# A nanobody on a bacterial GFA family protein

We begin with a nanobody that lies against its target, a bacterial GFA family protein, using all three CDR loops and part of its framework. Every structure and binding effect here comes from computation rather than measurement.

The target: MKNKISCLCGACEFGVELENNEIGACHCHMCQKWAAGLFMAAHLKNAVDFTSIKSAKVYVSSEWGRRIFCENCGTILAWQMADASFTAVSAGALENKDGLVYAEEIFVDEKVPAYPLAESTRKKTGVEVFAQFES

Our starting design: EVQLVESGGGVVQPGGSLRLSCAASGSIEGLVFMAWYRQAPGKQRELVALILSDGKTYSADSVKGRFTISRVNAKDTVYLQMNSLRPEDTALYYCYMNQNAGGSYQRYWGQGTLVTVSS

Co-folded model of the target and the binder:
Amino acid sequence: MKNKISCLCGACEFGVELENNEIGACHCHMCQKWAAGLFMAAHLKNAVDFTSIKSAKVYVSSEWGRRIFCENCGTILAWQMADASFTAVSAGALENKDGLVYAEEIFVDEKVPAYPLAESTRKKTGVEVFAQFES
Amino acid sequence: EVQLVESGGGVVQPGGSLRLSCAASGSIEGLVFMAWYRQAPGKQRELVALILSDGKTYSADSVKGRFTISRVNAKDTVYLQMNSLRPEDTALYYCYMNQNAGGSYQRYWGQGTLVTVSS
């Protein structure tokens, strides 16, 4: 599914292809700090080289992950595996939000207690997320 | 190349405690996480607990409050302290390591240490 990402100031704009119409929330403590509560994201079909996108800044946040934001306005744009094998873009930065479905919540064991989980989402704890990396 | 050697398994009564150790030989540069998995006979292998390179830990719900994973700073050894053991904890326990070695993710498994909880 084709779409476009843009930041608040317009300096970062780029086309993306979504894997499907699903969006999901990450509740881990890093995403809480970075995205002010949770990181709502859509998964990309193909790798993106963020070093080639003007005004996009890359922050290496861990041995396995990078966080991408606009260097001018600070808009949160994406999280990406260090080897670029997986990219999740900010759902809020998508220009077309029609037909998106809230389908998944991960790191639910770290969620801010003040608000509930959605009934319809698939839930994964941190252990369940990391268990997917064993092979 | 990293090799993982587990120790500390044995036979213990319900309610008892054991401490598993896993020593990594080789460089731990680029460590992503170390973990303990377990596999009971006829069951799927399951992740029990893990510790990230920054020291943050996660544990499966089935062992929360009873098992604690830890790593000694500057050492290549990880521990699993298992308290209040139950018969359903009987399994072969494997050490696991995920490492980003120069941009290539490497995955290492130990050979396992047996834990038997029986009356």

We number each chain sequentially, without an antibody scheme. The binder's Phe33, Leu47, Leu50, Leu52 and Tyr58 gather around Phe130, on a target helix. Binder Lys56 and Tyr58 both reach the target's Glu110, while binder Tyr37, Arg45, Tyr96 and Trp109 surround its Glu134. CDR3 also extends to target Glu63, Met81 and Asp83.

We compare each variant with the baseline, our best design so far.

## Valine in place of Ser59

Ser59, in CDR2, only grazes the target's Val127. Putting valine there has essentially no effect on predicted binding. Valine makes the same glancing contact, probably too little to reward a greasier side chain. We keep serine.

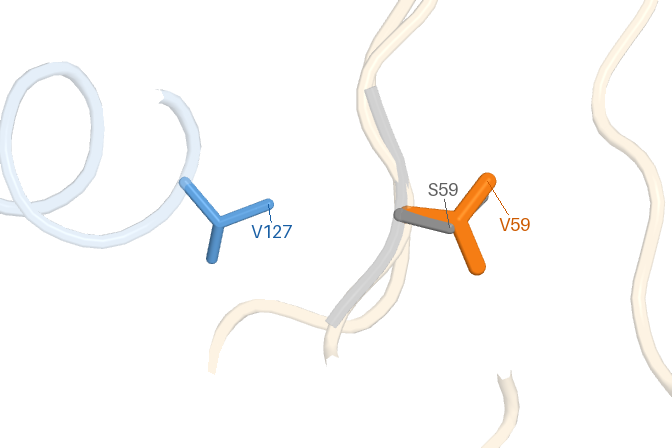
Valine (new, orange) replaces Ser59 (old, gray) beside Val127 (target, blue). Each close-up shows one of several predicted models, with close polar atoms joined by dashes; the discussion ignores those that don't recur across predictions.

## Arginine in place of Tyr58

Next door, Tyr58 rests against target Phe107, Glu110, Gly126 and Phe130, and hydrogen-bonds to Glu110. Relative to the baseline, arginine greatly weakens the predicted association. The binder can no longer be placed reliably. Arginine might pair with glutamate, but apparently cannot stand in for a ring between aromatic neighbors.

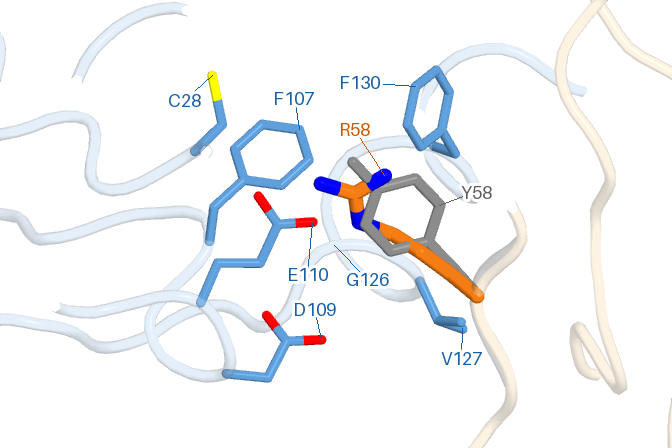
Arginine replaces Tyr58, overlaid on the baseline pose near target Phe107, Glu110 and Phe130.

## Leucine in place of Lys56

Lys56, also in CDR2, forms a hydrogen bond with target His29 and a salt bridge with Glu110. Predicted affinity for the leucine variant goes down sharply, and its pose is uncertain. Leucine can form neither polar link, which likely explains the loss.

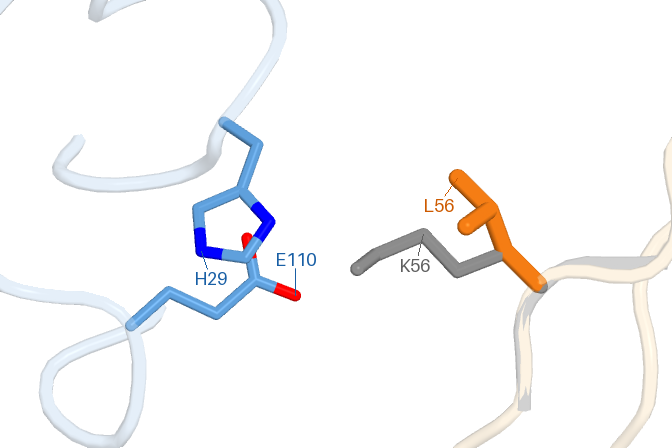
Leucine replaces Lys56, overlaid on the baseline pose beside target His29 and Glu110.

## Methionine in place of Phe33

In CDR1, Phe33 leans on the target's Phe130. The computed binding call for methionine is a large loss, with no dependable pose. Methionine is hydrophobic too, so the flat, rigid ring may be what matters.

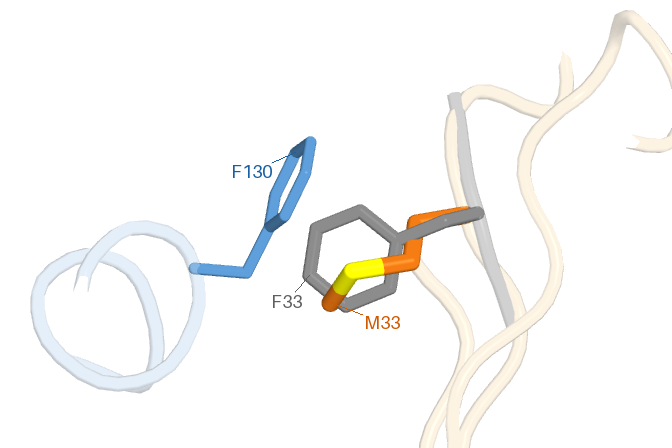
Methionine replaces Phe33, overlaid on the baseline pose beside target Phe130.

## Isoleucine in place of Tyr96

Tyr96, in CDR3, lies against target Glu134 and hydrogen-bonds to the backbone of Phe133. Isoleucine severely weakens predicted binding and leaves the arrangement unsettled. Shorter and lacking a hydroxyl, it presumably cannot tether this end of the target.

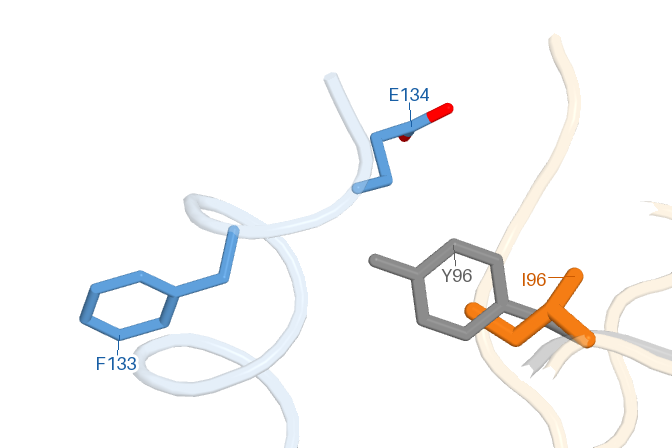
Isoleucine replaces Tyr96, overlaid on the baseline pose beside target Phe133 and Glu134.

## Leucine in place of Asn98

Further along CDR3, Asn98 just brushes the target's Phe133. Relative to the baseline, leucine strengthens the predicted association.

Leucine settles against target Trp64. Binder Val32 also gains contact with target Glu63, and binder Tyr105 hydrogen-bonds to Trp64's backbone. In exchange, binder Leu52 leaves Trp64, and binder Arg107 loses its hydrogen bond to the backbone of target Ser135. A nonpolar side chain plausibly suits these aromatic surroundings better than an amide. We carry Leu98 forward.

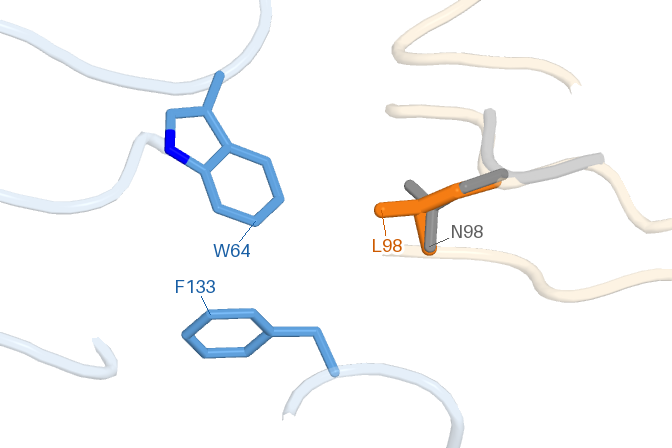
Leucine replaces Asn98 near target Trp64 and Phe133.

## Glutamine in place of Gly103

Gly103, in CDR3, scarcely reaches the target's Asp83. Predicted affinity for the glutamine variant stays about the same. The contact remains marginal, suggesting that the added amide finds no useful partner. Glycine stays.

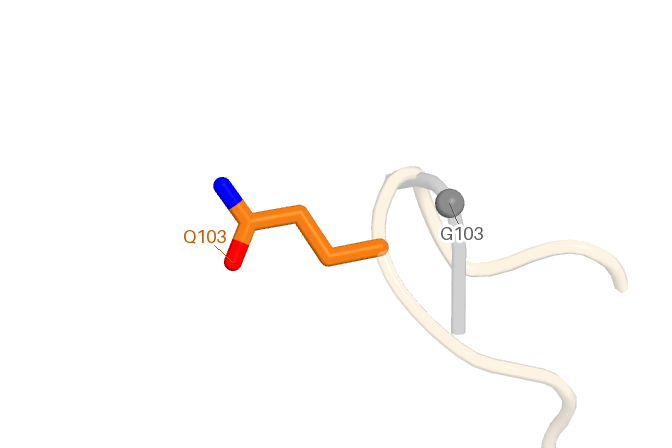
Glutamine replaces Gly103, with no target residue close enough to draw.

## Lysine in place of Ser59

We return to Ser59 and its faint contact with target Val127. The computed call for lysine is a large loss. Lysine finds no lasting target partner, and binder Tyr96 loses its hydrogen bond to the backbone of target Phe133. Since valine is tolerated, length or charge may be responsible, though the local contacts don't show how.

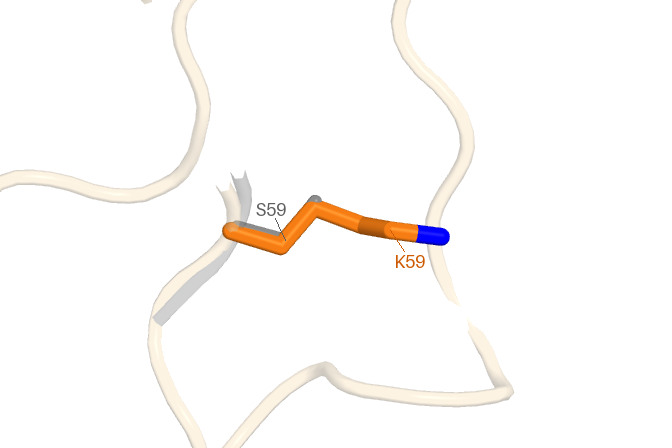
Lysine replaces Ser59, with the baseline binder overlaid on the variant's pose.

## Threonine in place of Tyr105

Tyr105, in CDR3, lies over target Met81 and Asp83 and now hydrogen-bonds to Trp64's backbone. Threonine has no appreciable effect on predicted binding. It trades those contacts for a hydrogen bond to Asp83, while binder Phe33 picks up target Trp64 and binder Leu50 releases target Val127. These exchanges seem to cancel, and the baseline stands.

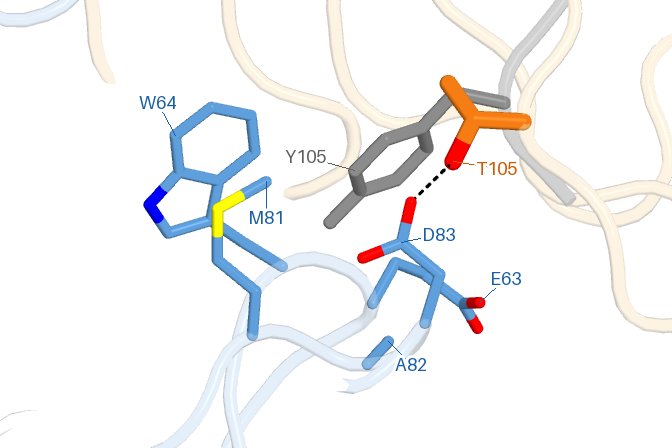
Threonine replaces Tyr105 near target Trp64, Met81 and Asp83.

## Phenylalanine in place of Leu50

In the baseline, CDR2's Leu50 touches Val127 and Phe130 on the target helix. By comparison, phenylalanine greatly weakens the modelled association. No trustworthy pose emerges; perhaps the ring is too bulky for the middle of this cluster.

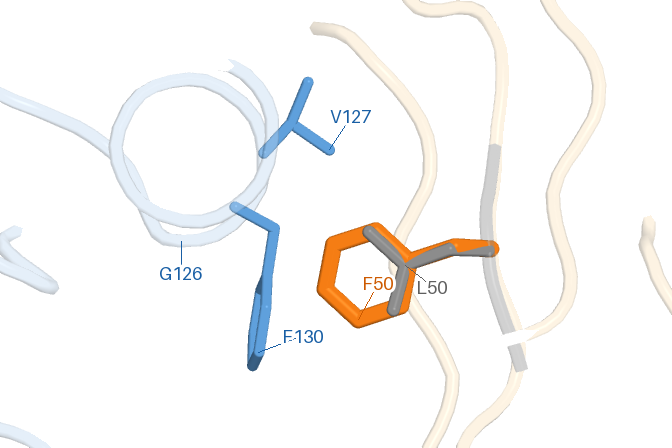
Phenylalanine replaces Leu50, overlaid on the baseline pose near target Gly126, Val127 and Phe130.

## Leucine in place of Tyr58

Recall that Tyr58 spans the target's Phe107, Glu110, Gly126 and Phe130. Predicted affinity for the leucine variant goes down. Leucine keeps Gly126 and Phe130 but gives up Phe107 and Glu110, hydrogen bond included. Binder Leu50 also loses target Val127, and binder Lys56 its bond to target His29. Leucine seems able to cover the helix without bridging to the loop.

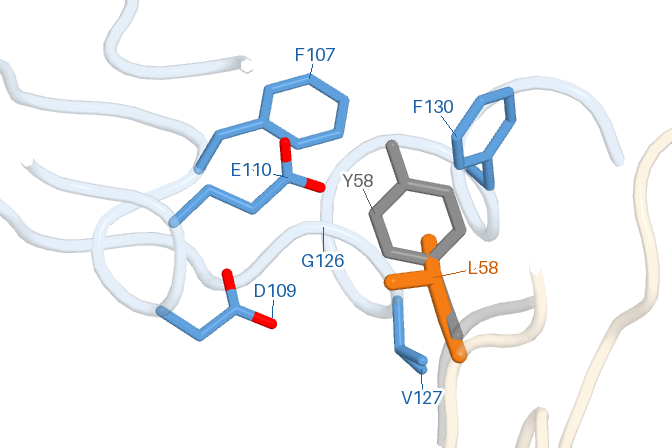
Leucine replaces Tyr58 near target Phe107, Glu110, Gly126 and Phe130.

## Proline in place of Phe33

Back in CDR1, Phe33 still meets target Phe130. The computed call for proline is a large loss, and the binder's placement becomes doubtful. As with methionine, the missing aromatic ring is a likely cause, and proline may also distort the backbone.

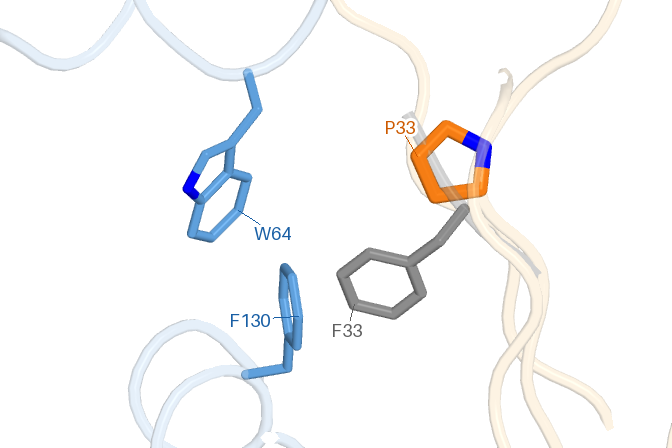
Proline replaces Phe33, overlaid on the baseline pose near target Trp64 and Phe130.

## Phenylalanine in place of Tyr105

This change removes just the hydroxyl from Tyr105, which touches target Met81 and Asp83 and bonds to Trp64's backbone. Phenylalanine improves predicted binding.

The hydrogen bond goes, but the ring now nestles against target Trp64, Met81, Ala82 and Asp83. Threonine also gives up that bond at no net cost, so it appears dispensable, and a bare ring may fit this largely nonpolar patch more closely. Phe105 joins Leu98 in the baseline.

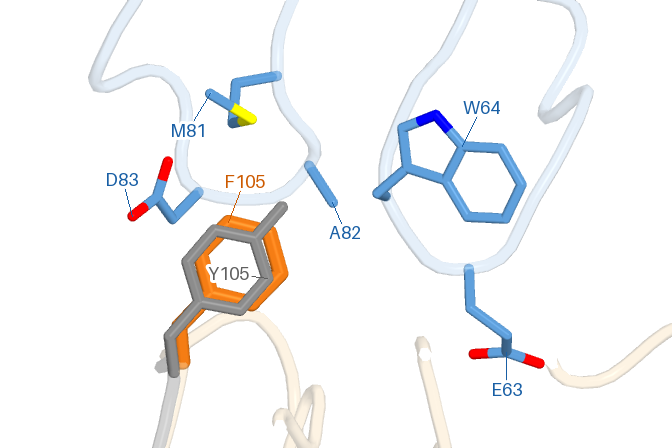
Phenylalanine replaces Tyr105 near target Trp64, Met81, Ala82 and Asp83.

## Leucine in place of Ala101

Ala101, in CDR3, has no persistent contact with the target. Relative to the baseline, leucine leaves the predicted association essentially unaltered. It finds no partner either, so its extra surface probably goes unused. We keep alanine.

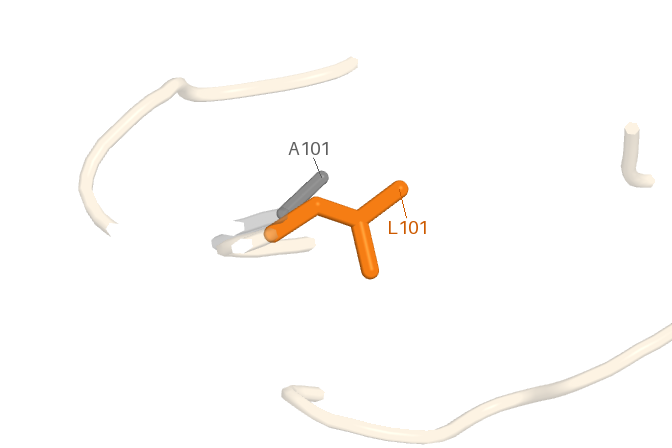
Leucine replaces Ala101, with no target residue near enough to show.

## Tyrosine in place of Leu52

In the current baseline, CDR2's Leu52 again touches both Trp64 and Phe130 of the target. Predicted affinity for the tyrosine variant falls steeply. We have no reliable pose to inspect, but a longer, polar-tipped ring may crowd those two aromatics.

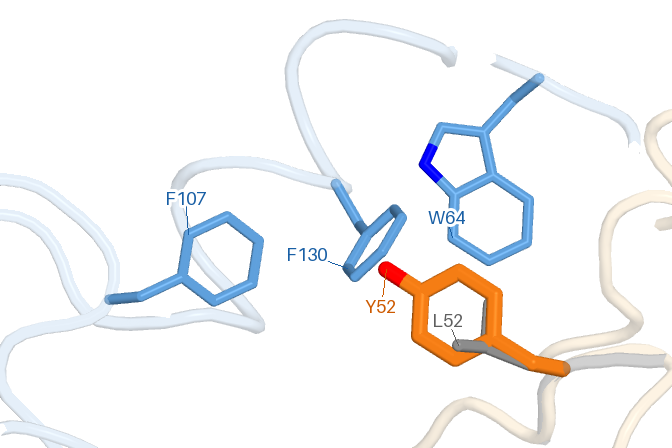
Tyrosine replaces Leu52, overlaid on the baseline pose near target Trp64, Phe107 and Phe130.

## Glycine in place of Phe33

Phe33 now contacts both Phe130 and Phe133 of the target. The computed call for glycine is a large loss. Glycine holds no steady contact, and the binder shifts. Its Arg45 loses the salt bridge to target Glu134, its Leu52 leaves Phe130, and its Tyr96 loses the bond to Phe133's backbone. The ring apparently helps seat the whole nanobody.

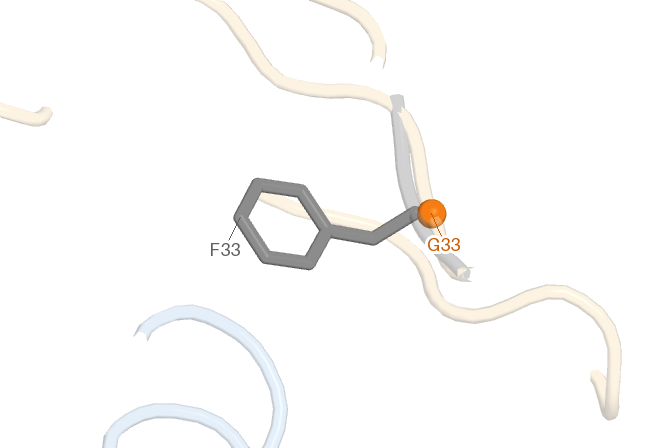
Glycine replaces Phe33, with the baseline binder overlaid on the variant's pose.

## Tryptophan in place of Tyr58

Tyr58 still lies across target Phe107, Gly126 and Phe130 and bonds to Glu110. Tryptophan greatly weakens predicted binding.

It touches all those residues plus target Val127, but hydrogen-bonds to Asp109 instead of Glu110. Elsewhere, binder Tyr96 loses a bond to the backbone of target Glu134. The contacts hardly explain so large a loss. Taken with arginine and leucine, it suggests that tyrosine's particular size and hydroxyl position matter.

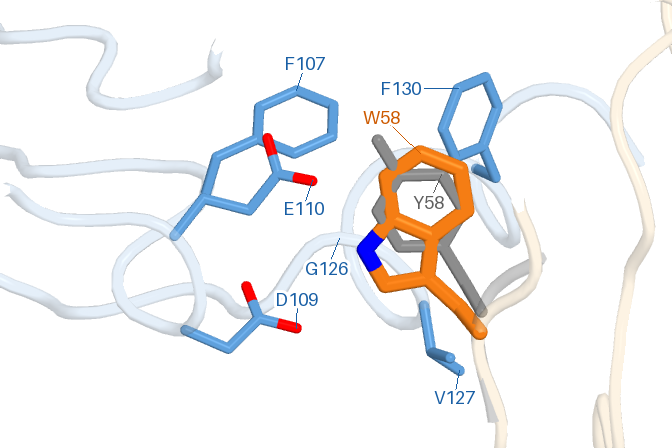
Tryptophan replaces Tyr58 near target Phe107, Asp109, Glu110, Val127 and Phe130.

## Tryptophan in place of Gly103

Gly103 now skims the target's Ala82 and Asp83. Relative to the baseline, tryptophan sharply weakens the modelled association, leaving no credible pose. Because glutamine is tolerated here, the bulky ring is a likelier cause than the loss of glycine's flexibility.

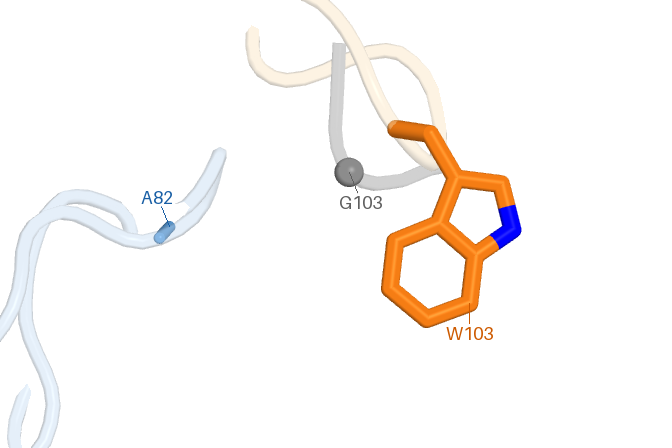
Tryptophan replaces Gly103, overlaid on the baseline pose beside target Ala82.

## The design with Leu98 and Phe105

Our best design carries leucine in place of Asn98 and phenylalanine in place of Tyr105. It is predicted to bind far better than the start, with a confidently modelled interface. In this model, binder Leu98 rests against target Phe133, while binder Phe105 meets target Trp64.

Its sequence: EVQLVESGGGVVQPGGSLRLSCAASGSIEGLVFMAWYRQAPGKQRELVALILSDGKTYSADSVKGRFTISRVNAKDTVYLQMNSLRPEDTALYYCYMLQNAGGSFQRYWGQGTLVTVSS

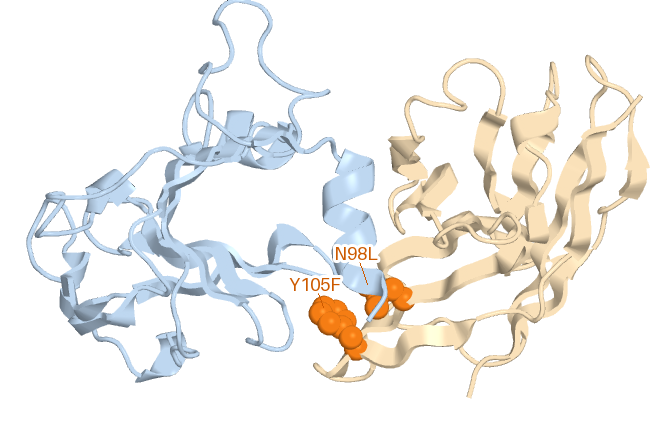
The whole complex shows the target in pale blue and the binder in pale orange, with its Leu98 and Phe105 as orange spheres.

## What this target wants from a binder

The predictions favor a closely fitted hydrophobic cluster around target Phe130: phenylalanine at binder position 33, leucines at 47, 50 and 52, and tyrosine at 58. Beside it, they favor nonpolar CDR3 side chains, leucine at 98 and phenylalanine at 105, facing the target's Phe133, Trp64 and Met81.

They also favor keeping the polar anchors. Binder Lys56 serves target His29 and Glu110, and binder Tyr96 holds the target backbone at Phe133 and Glu134. The binder's Tyr37, Arg45 and Trp109 also meet Glu134, though, like Leu47, they are never varied.

The predictions argue against removing the binder's aromatic rings at 33 or 96, neutralizing 56, replacing tyrosine at 58, putting lysine at 59, or adding bulky rings at 50, 52 or 103. Milder changes at the fringe, at 59, 101 and 103, bring no predicted benefit. The computed gains come from fitting nonpolar side chains to target surface already within reach.